# Substitutions in a nanobody against acyl carrier protein

Target, a bacterial acyl carrier protein: MTDTTVGRVSEVVAHVLELDVRTLDADTRLFGALPELDSLAVLELIAALEDRFGFVFDPDDVSGDAFESIGTLAALVDSRL

Starting nanobody: QVQLQESGGGLVQAGGSLRLSCAASERTLYIAIVGWYRQAPGKEREFVATINPLDITDYADSVKGRFTISRDNAKNTVYLQMNSLKPEDTAVYYCAAIAYRGGRFYEYWGQGTQVTVSS

In silico complex, binder last:
């Protein structure tokens, strides 16, 4: 379950940030680690995740902790499915 | 449709403090870039501060160390705490937000709130 969601989140991240999905895994750091994840990209990523997974982020979900890595983001997404 | 409403402006003596609030009509500020801008008479509007959904902040050099932007997502409100105010801080302060939806970026502005700092 979590591995499948990691792959799907990785695809969304790669698309939004124009990265090679093959370089992404659960340990890939996002918040504070990727120059491609600027403020506008954060907005795009949130929207892309909501669209891809069919849910809406709650205010408490949108945080540096949740967006720390692909793994933490995938875990949050799993908790909302 | 996002509507922004500023409050907290007024008259204050130099060295004083004010806290501006920017509230939105919908719970959308937590996924927006929100900022404060100001415009003094006869001058162009200038950047003051921004905060993004992950709480990364940025400030104009002229206000660093004196102003603090923050967010209360439960109240769907962004604040600008203004300390050590100077007469040159006198301006109309505008809240603005950048949102992304339907594949496009949208920019929303409040009506502005007057801040007047007397010497």
């Amino acid at each position: 379950m979590t591995d499948t969601t990691v792959g799907r989140v990785s695809e969304v991240v790669a698309h939004v940030l124009e990265l090679d999905v093959r370089t992404l895994d659960a340990d890939t750091r996002l918040f504070g680690a990727l120059p491609e994840l600027d403020s506008l990209a954060v907005l795009e990523l949130i929207a892309a995740l909501e669209d891809r997974f069919g849910f809406v982020f709650d205010p408490d979900d949108v945080s540096g902790d949740a967006f720390e890595s692909i793994g933490t983001l995938a875990a949050l997404v799993d908790s909302r499915l | 449709q996002v509507q922004l409403q500023e409050s907290g402006g007024g008259l204050v003596q130099a060295g004083g403090s004010l806290r501006l609030s920017c509230a939105a009509s919908e719970r959308t500020l937590y996924i927006a870039i929100v900022g404060w801008y100001r415009q003094a008479p006869g001058k162009e509007r200038e950047f003051v501060a921004t905060i993004n959904p992950l709480d990364i902040t940025d400030y104009a050099d002229s206000v660093k160390g004196r102003f603090t932007i923050s967010r209360d997502n439960a109240k769907n409100t962004v604040y600008l705490q203004m300390n050590s105010l100077k007469p040159e801080d006198t301006a109309v302060y505008y809240c603005a937000a950048i949102a992304y939806r339907g594949g496009r970026f949208y920019e929303y502005w409040g009506q502005g709130t007057q801040v007047t700092v007397s010497s």

The site centred on the target's helical stretch from S39 to E50, flanked by F31, the loop around P59 and V62, and F67. In the starting model, the nanobody's CDR1 reached from helix to loop, CDR2 lay over target S39, V42 and F31, and CDR3 covered target L40, L43, E44 and A47.

Numbering is sequential along each chain rather than by an antibody scheme. Every structure, and every gain, loss or lack of change, was computed rather than measured. Each variant was compared with the working design, the best one up to that point.

## P53→A

P53→A in CDR2 was predicted to be severely damaging. The proline had rested against target V42, L43 and I46, and with alanine no reliable binding pose emerged. Its ring probably both filled this hydrophobic patch and held the loop in shape.

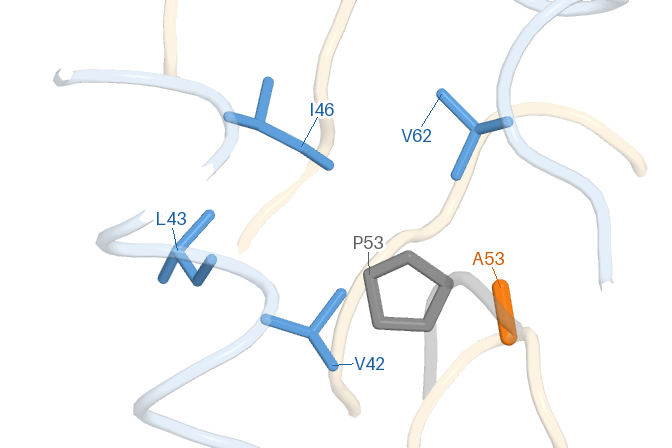
P53→A beside target V42, L43 and I46, with the old side chain gray, the new one orange and target residues blue. Each close-up shows one of several predicted models, with close polar atoms joined by dashes; the description keeps to bonds found in a majority of the models.

## I98→W

With I98→W in CDR3, the modelled interface deteriorated. Isoleucine had brushed target L40 and L43, whereas tryptophan grazed only L43, so the added bulk bought no packing.

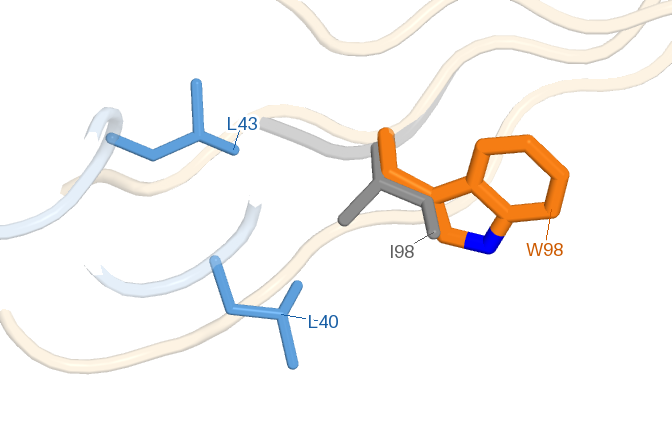
I98→W with target L40 and L43.

## L54→M

L54→M in CDR2 was predicted to be damaging. Methionine kept leucine's contacts with target F31, V42, S63 and F67 and added V62, but binder N52 lost its packing against target S39. Branched leucine may suit this hydrophobic cluster better than a longer, more flexible chain.

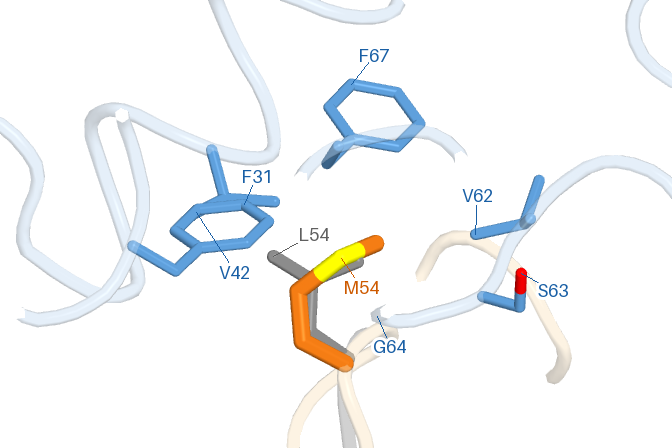
L54→M among target F31, V42, V62, S63 and F67.

## I31→N and N52→D

Together, I31→N in CDR1 and N52→D in CDR2 improved the modelled interface, and both entered the working design. Binder N31 retained the contact with target I46, packed against L43 and hydrogen-bonded to the L43 backbone. Binder D52, like the asparagine, touched and hydrogen-bonded to target S39; a carboxylate may be the better acceptor there.

Nearby, binder Y30 exchanged its hydrogen bond to the target F57 backbone for one to E50 and lost contact with D58. Target P59 gained packing from binder R27 and a backbone hydrogen bond from framework N73. Neither substitution could be credited alone.

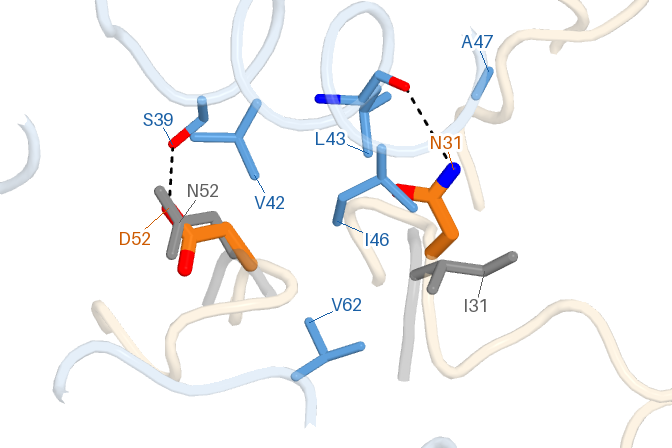
I31→N and N52→D with target S39, L43 and I46.

## Y30→K

Y30→K in CDR1 made the modelled interface deteriorate sharply. Tyrosine had hydrogen-bonded to target E50 and lain against P59 and V62, while lysine only skimmed P59. Binder R27 also lost target P59, and binder N31 lost target L43. A positive charge was apparently no replacement for the ring, despite the nearby glutamate.

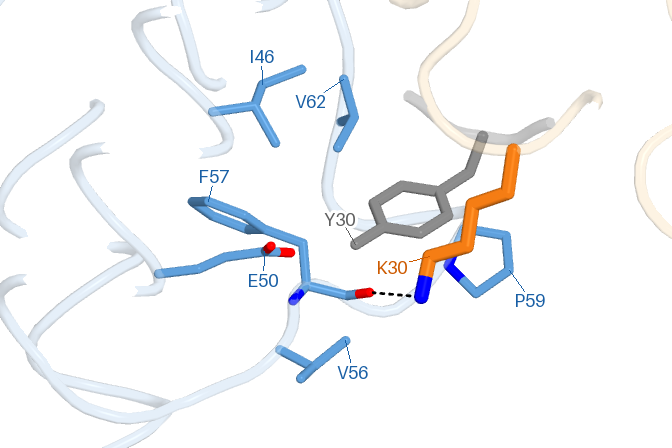
Y30→K near target E50, P59 and V62.

## R27→S and L54→E

Pairing R27→S in CDR1 with L54→E was predicted to be highly damaging, and the nanobody could no longer be placed with confidence. The arginine had touched target P59, and the leucine target F31, V42, V62, S63 and F67. Burying a charge in that cluster seemed the likelier cause, though the substitutions were not separated.

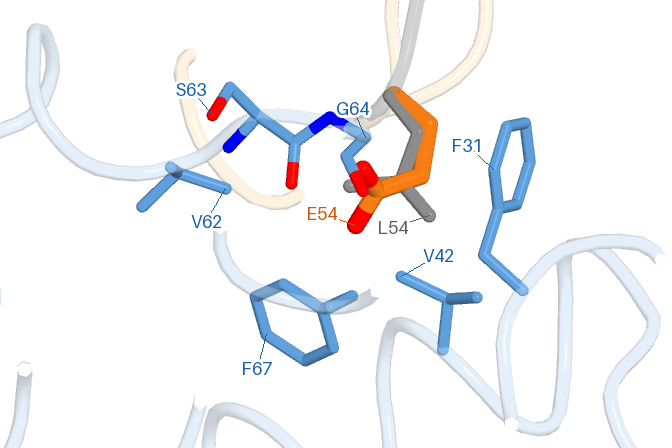
L54→E laid onto the earlier design's pose, with target F31, V42, V62 and F67.

## D52→E and F105→T

When D52→E was combined with F105→T in CDR3, the modelled interface deteriorated. Glutamate kept the hydrogen bond to target S39 but not the packing. Phenylalanine had covered target L40, L43 and E44, whereas threonine scarcely reached L40. Binder I33 and P53 also lost target L40 and I46, respectively. Either substitution could have contributed.

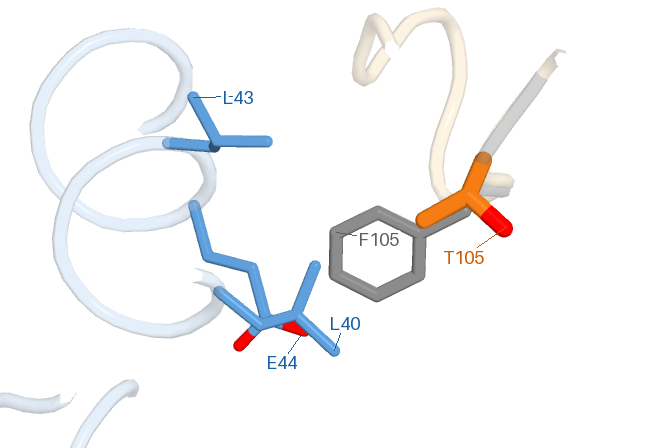
F105→T facing target L40, L43 and E44.

## Y30→F

The prediction for Y30→F was damaging. The ring still met target P59 and V62 and added D58, but without the hydroxyl the hydrogen bond to E50 was gone. Binder R27 and N31 again lost target P59 and L43, respectively. The penalty was smaller than with lysine, suggesting that ring and hydroxyl each mattered.

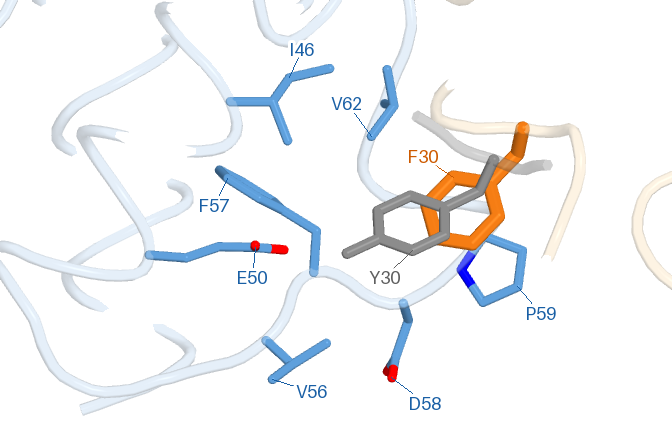
Y30→F with target E50, D58, P59 and V62.

## A32→L

A32→L in CDR1 was predicted to be advantageous and was carried forward. Both side chains only grazed target L43, so direct contact did not explain the gain. Binder Y30 picked up target I46 and F57, while binder N31 lost its packing and hydrogen bond at target L43, and binder N73 its bond to target P59. The leucine may have reseated CDR1 in the tyrosine's favor.

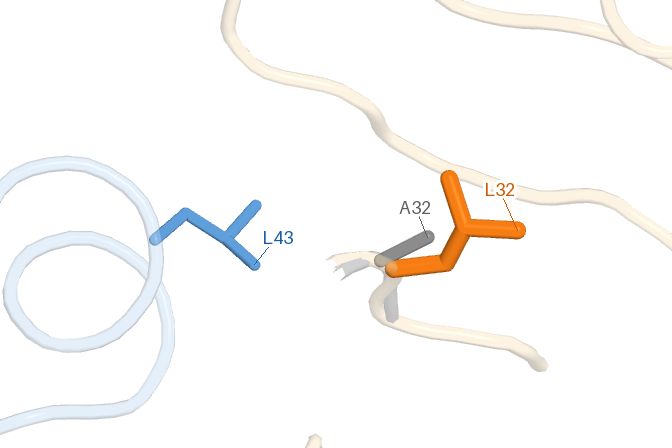
A32→L next to target L43.

## D52→L

With D52→L, the modelled interface deteriorated severely, leaving no dependable pose. Aspartate had hydrogen-bonded to target S39, which a leucine side chain cannot do, so this position probably needed a polar group.

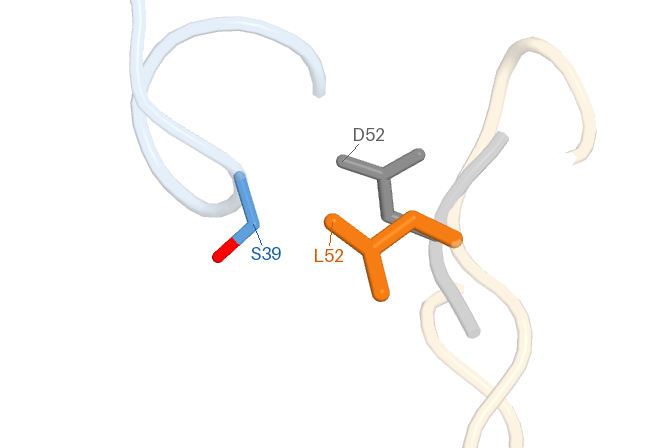
D52→L beside target S39.

## D52→E

On its own, D52→E was predicted to be strongly damaging. The hydrogen bond to target S39 survived, but the packing there did not. Binder Y30, I33 and F105 also lost target I46, L40 and E44, respectively. Since the charge was unchanged, the extra methylene presumably nudged the surfaces apart. The milder penalty alongside F105→T came from an earlier working design and was not directly comparable.

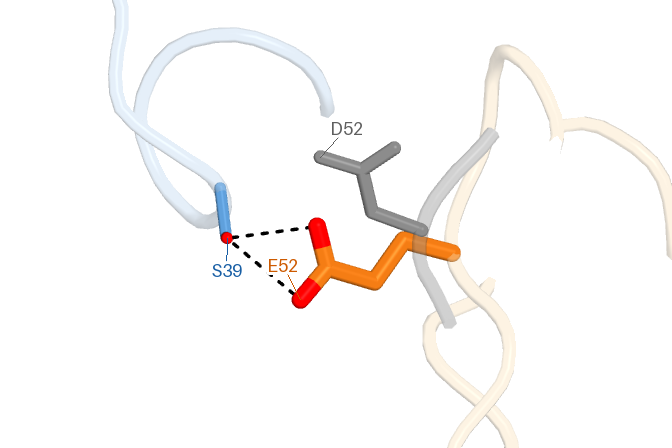
D52→E beside target S39.

## I56→T

I56→T in CDR2 improved the modelled interface and joined the working design. Isoleucine had packed against target F31, which threonine hardly touched, so the contacts did not account for the result. A smaller, polar residue may simply sit more comfortably at this edge of the site.

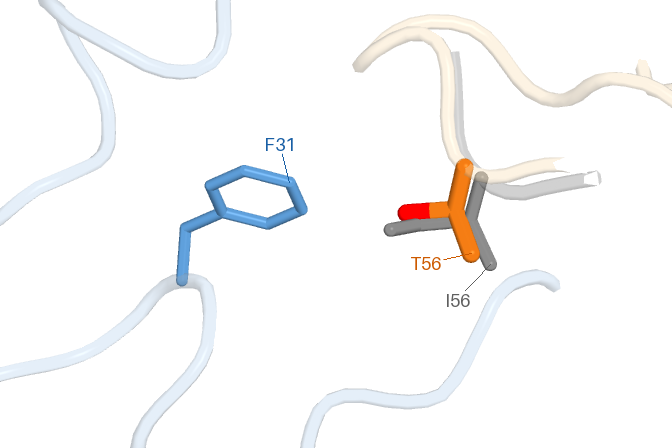
I56→T near target F31.

## I33→W

I33→W in CDR1 was predicted to be very damaging. Isoleucine had fitted against target S39, L40 and L43, and tryptophan gave no credible complex. There was probably too little room for an indole against the helix.

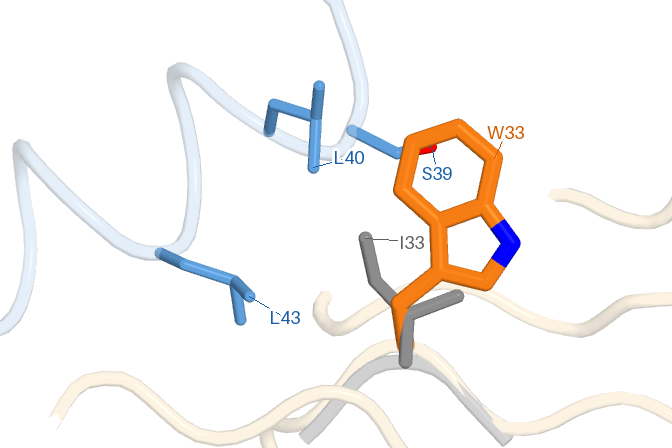
I33→W superimposed on the earlier design's pose, with target S39, L40 and L43.

## D52→L alongside T56

Repeated on the working design that now carried T56, D52→L was again predicted to be severely damaging. No trustworthy pose remained, consistent with target S39 needing a hydrogen-bonding partner in either background.

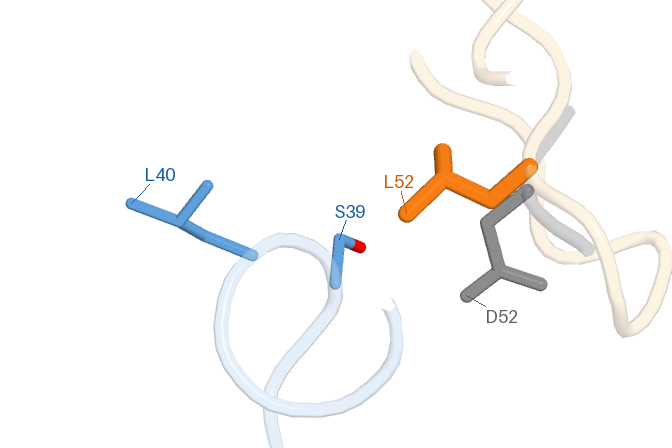
D52→L with target S39 and L40.

## N31→M and F105→W

With N31→M and F105→W together, the modelled interface deteriorated greatly and the pose became uncertain. Binder N31 had by then only light contact with target L43 and I46, whereas binder F105 lay against target L40, L43 and E44. Crowding by tryptophan was plausible, but methionine could also have disturbed CDR1.

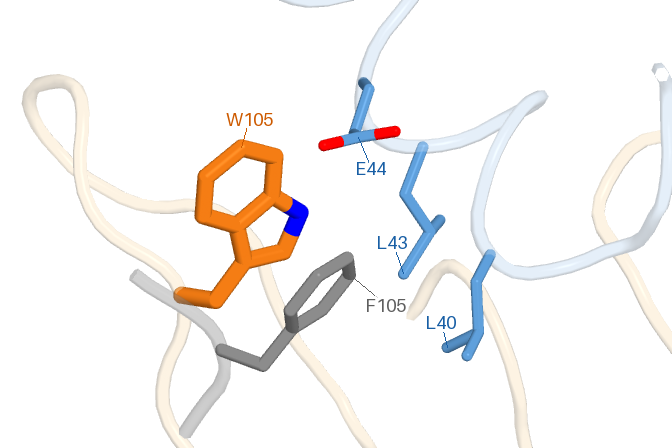
F105→W laid onto the earlier design's pose, with target L40, L43 and E44.

## I33→L and L54→T

The variant carrying I33→L and L54→T was predicted to be heavily damaged at the interface. Binder L33 kept target S39 but lost L40 and L43, and binder T54 kept target F31 and V42 but lost V62, S63 and F67. Binder Y30 also stopped packing against target E50. Hydrophobic coverage shrank at both substituted positions, so neither could take sole blame.

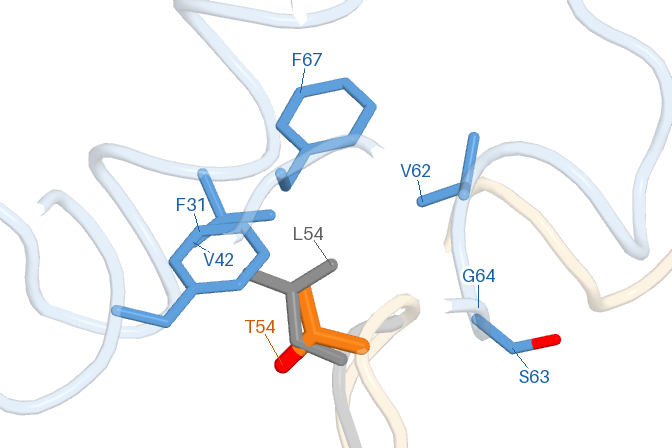
L54→T among target F31, V42, V62, S63 and F67.

## The final design and what the target wants

The best design carried I31→N, A32→L, N52→D and I56→T. It was predicted to be far better than the start, with a confidently modelled interface.

Final nanobody: QVQLQESGGGLVQAGGSLRLSCAASERTLYNLIVGWYRQAPGKEREFVATIDPLDTTDYADSVKGRFTISRDNAKNTVYLQMNSLKPEDTAVYYCAAIAYRGGRFYEYWGQGTQVTVSS

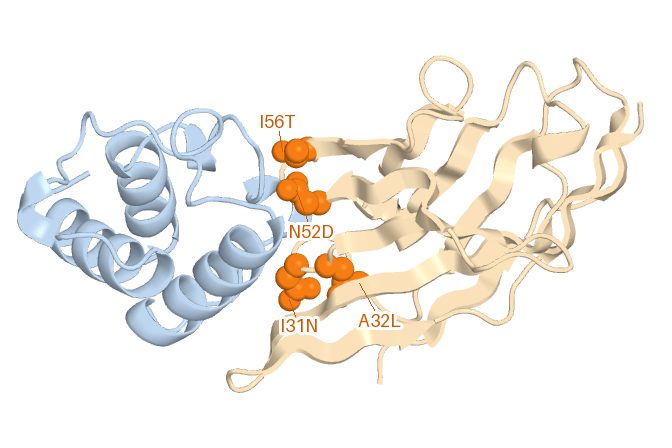
The whole final complex, with the target pale blue, the binder pale orange and side chains that differ from the start as orange spheres.

The predictions favored close-fitting hydrophobic cover around target L40, L43 and I46, supplied by binder I33, P53, I98, F105 and the unvaried Y100, with binder L54 in the cluster around target F31 and F67. They also favored two polar contacts: a short hydrogen-bonding aspartate at binder position 52 for target S39, and a tyrosine at binder position 30, its hydroxyl on target E50 and its ring against P59 and V62. Binder L32 and T56 were preferred despite making little direct contact.

The predictions argued against tryptophan at binder positions 33 and 98, a longer or nonpolar side chain at 52, and giving up P53 or Y30. Every variant that replaced binder L54 or F105 also fared worse, although only L54→M was tested alone. Even conservative substitutions were costly in these models, which suggested that length and shape mattered as much as chemical class.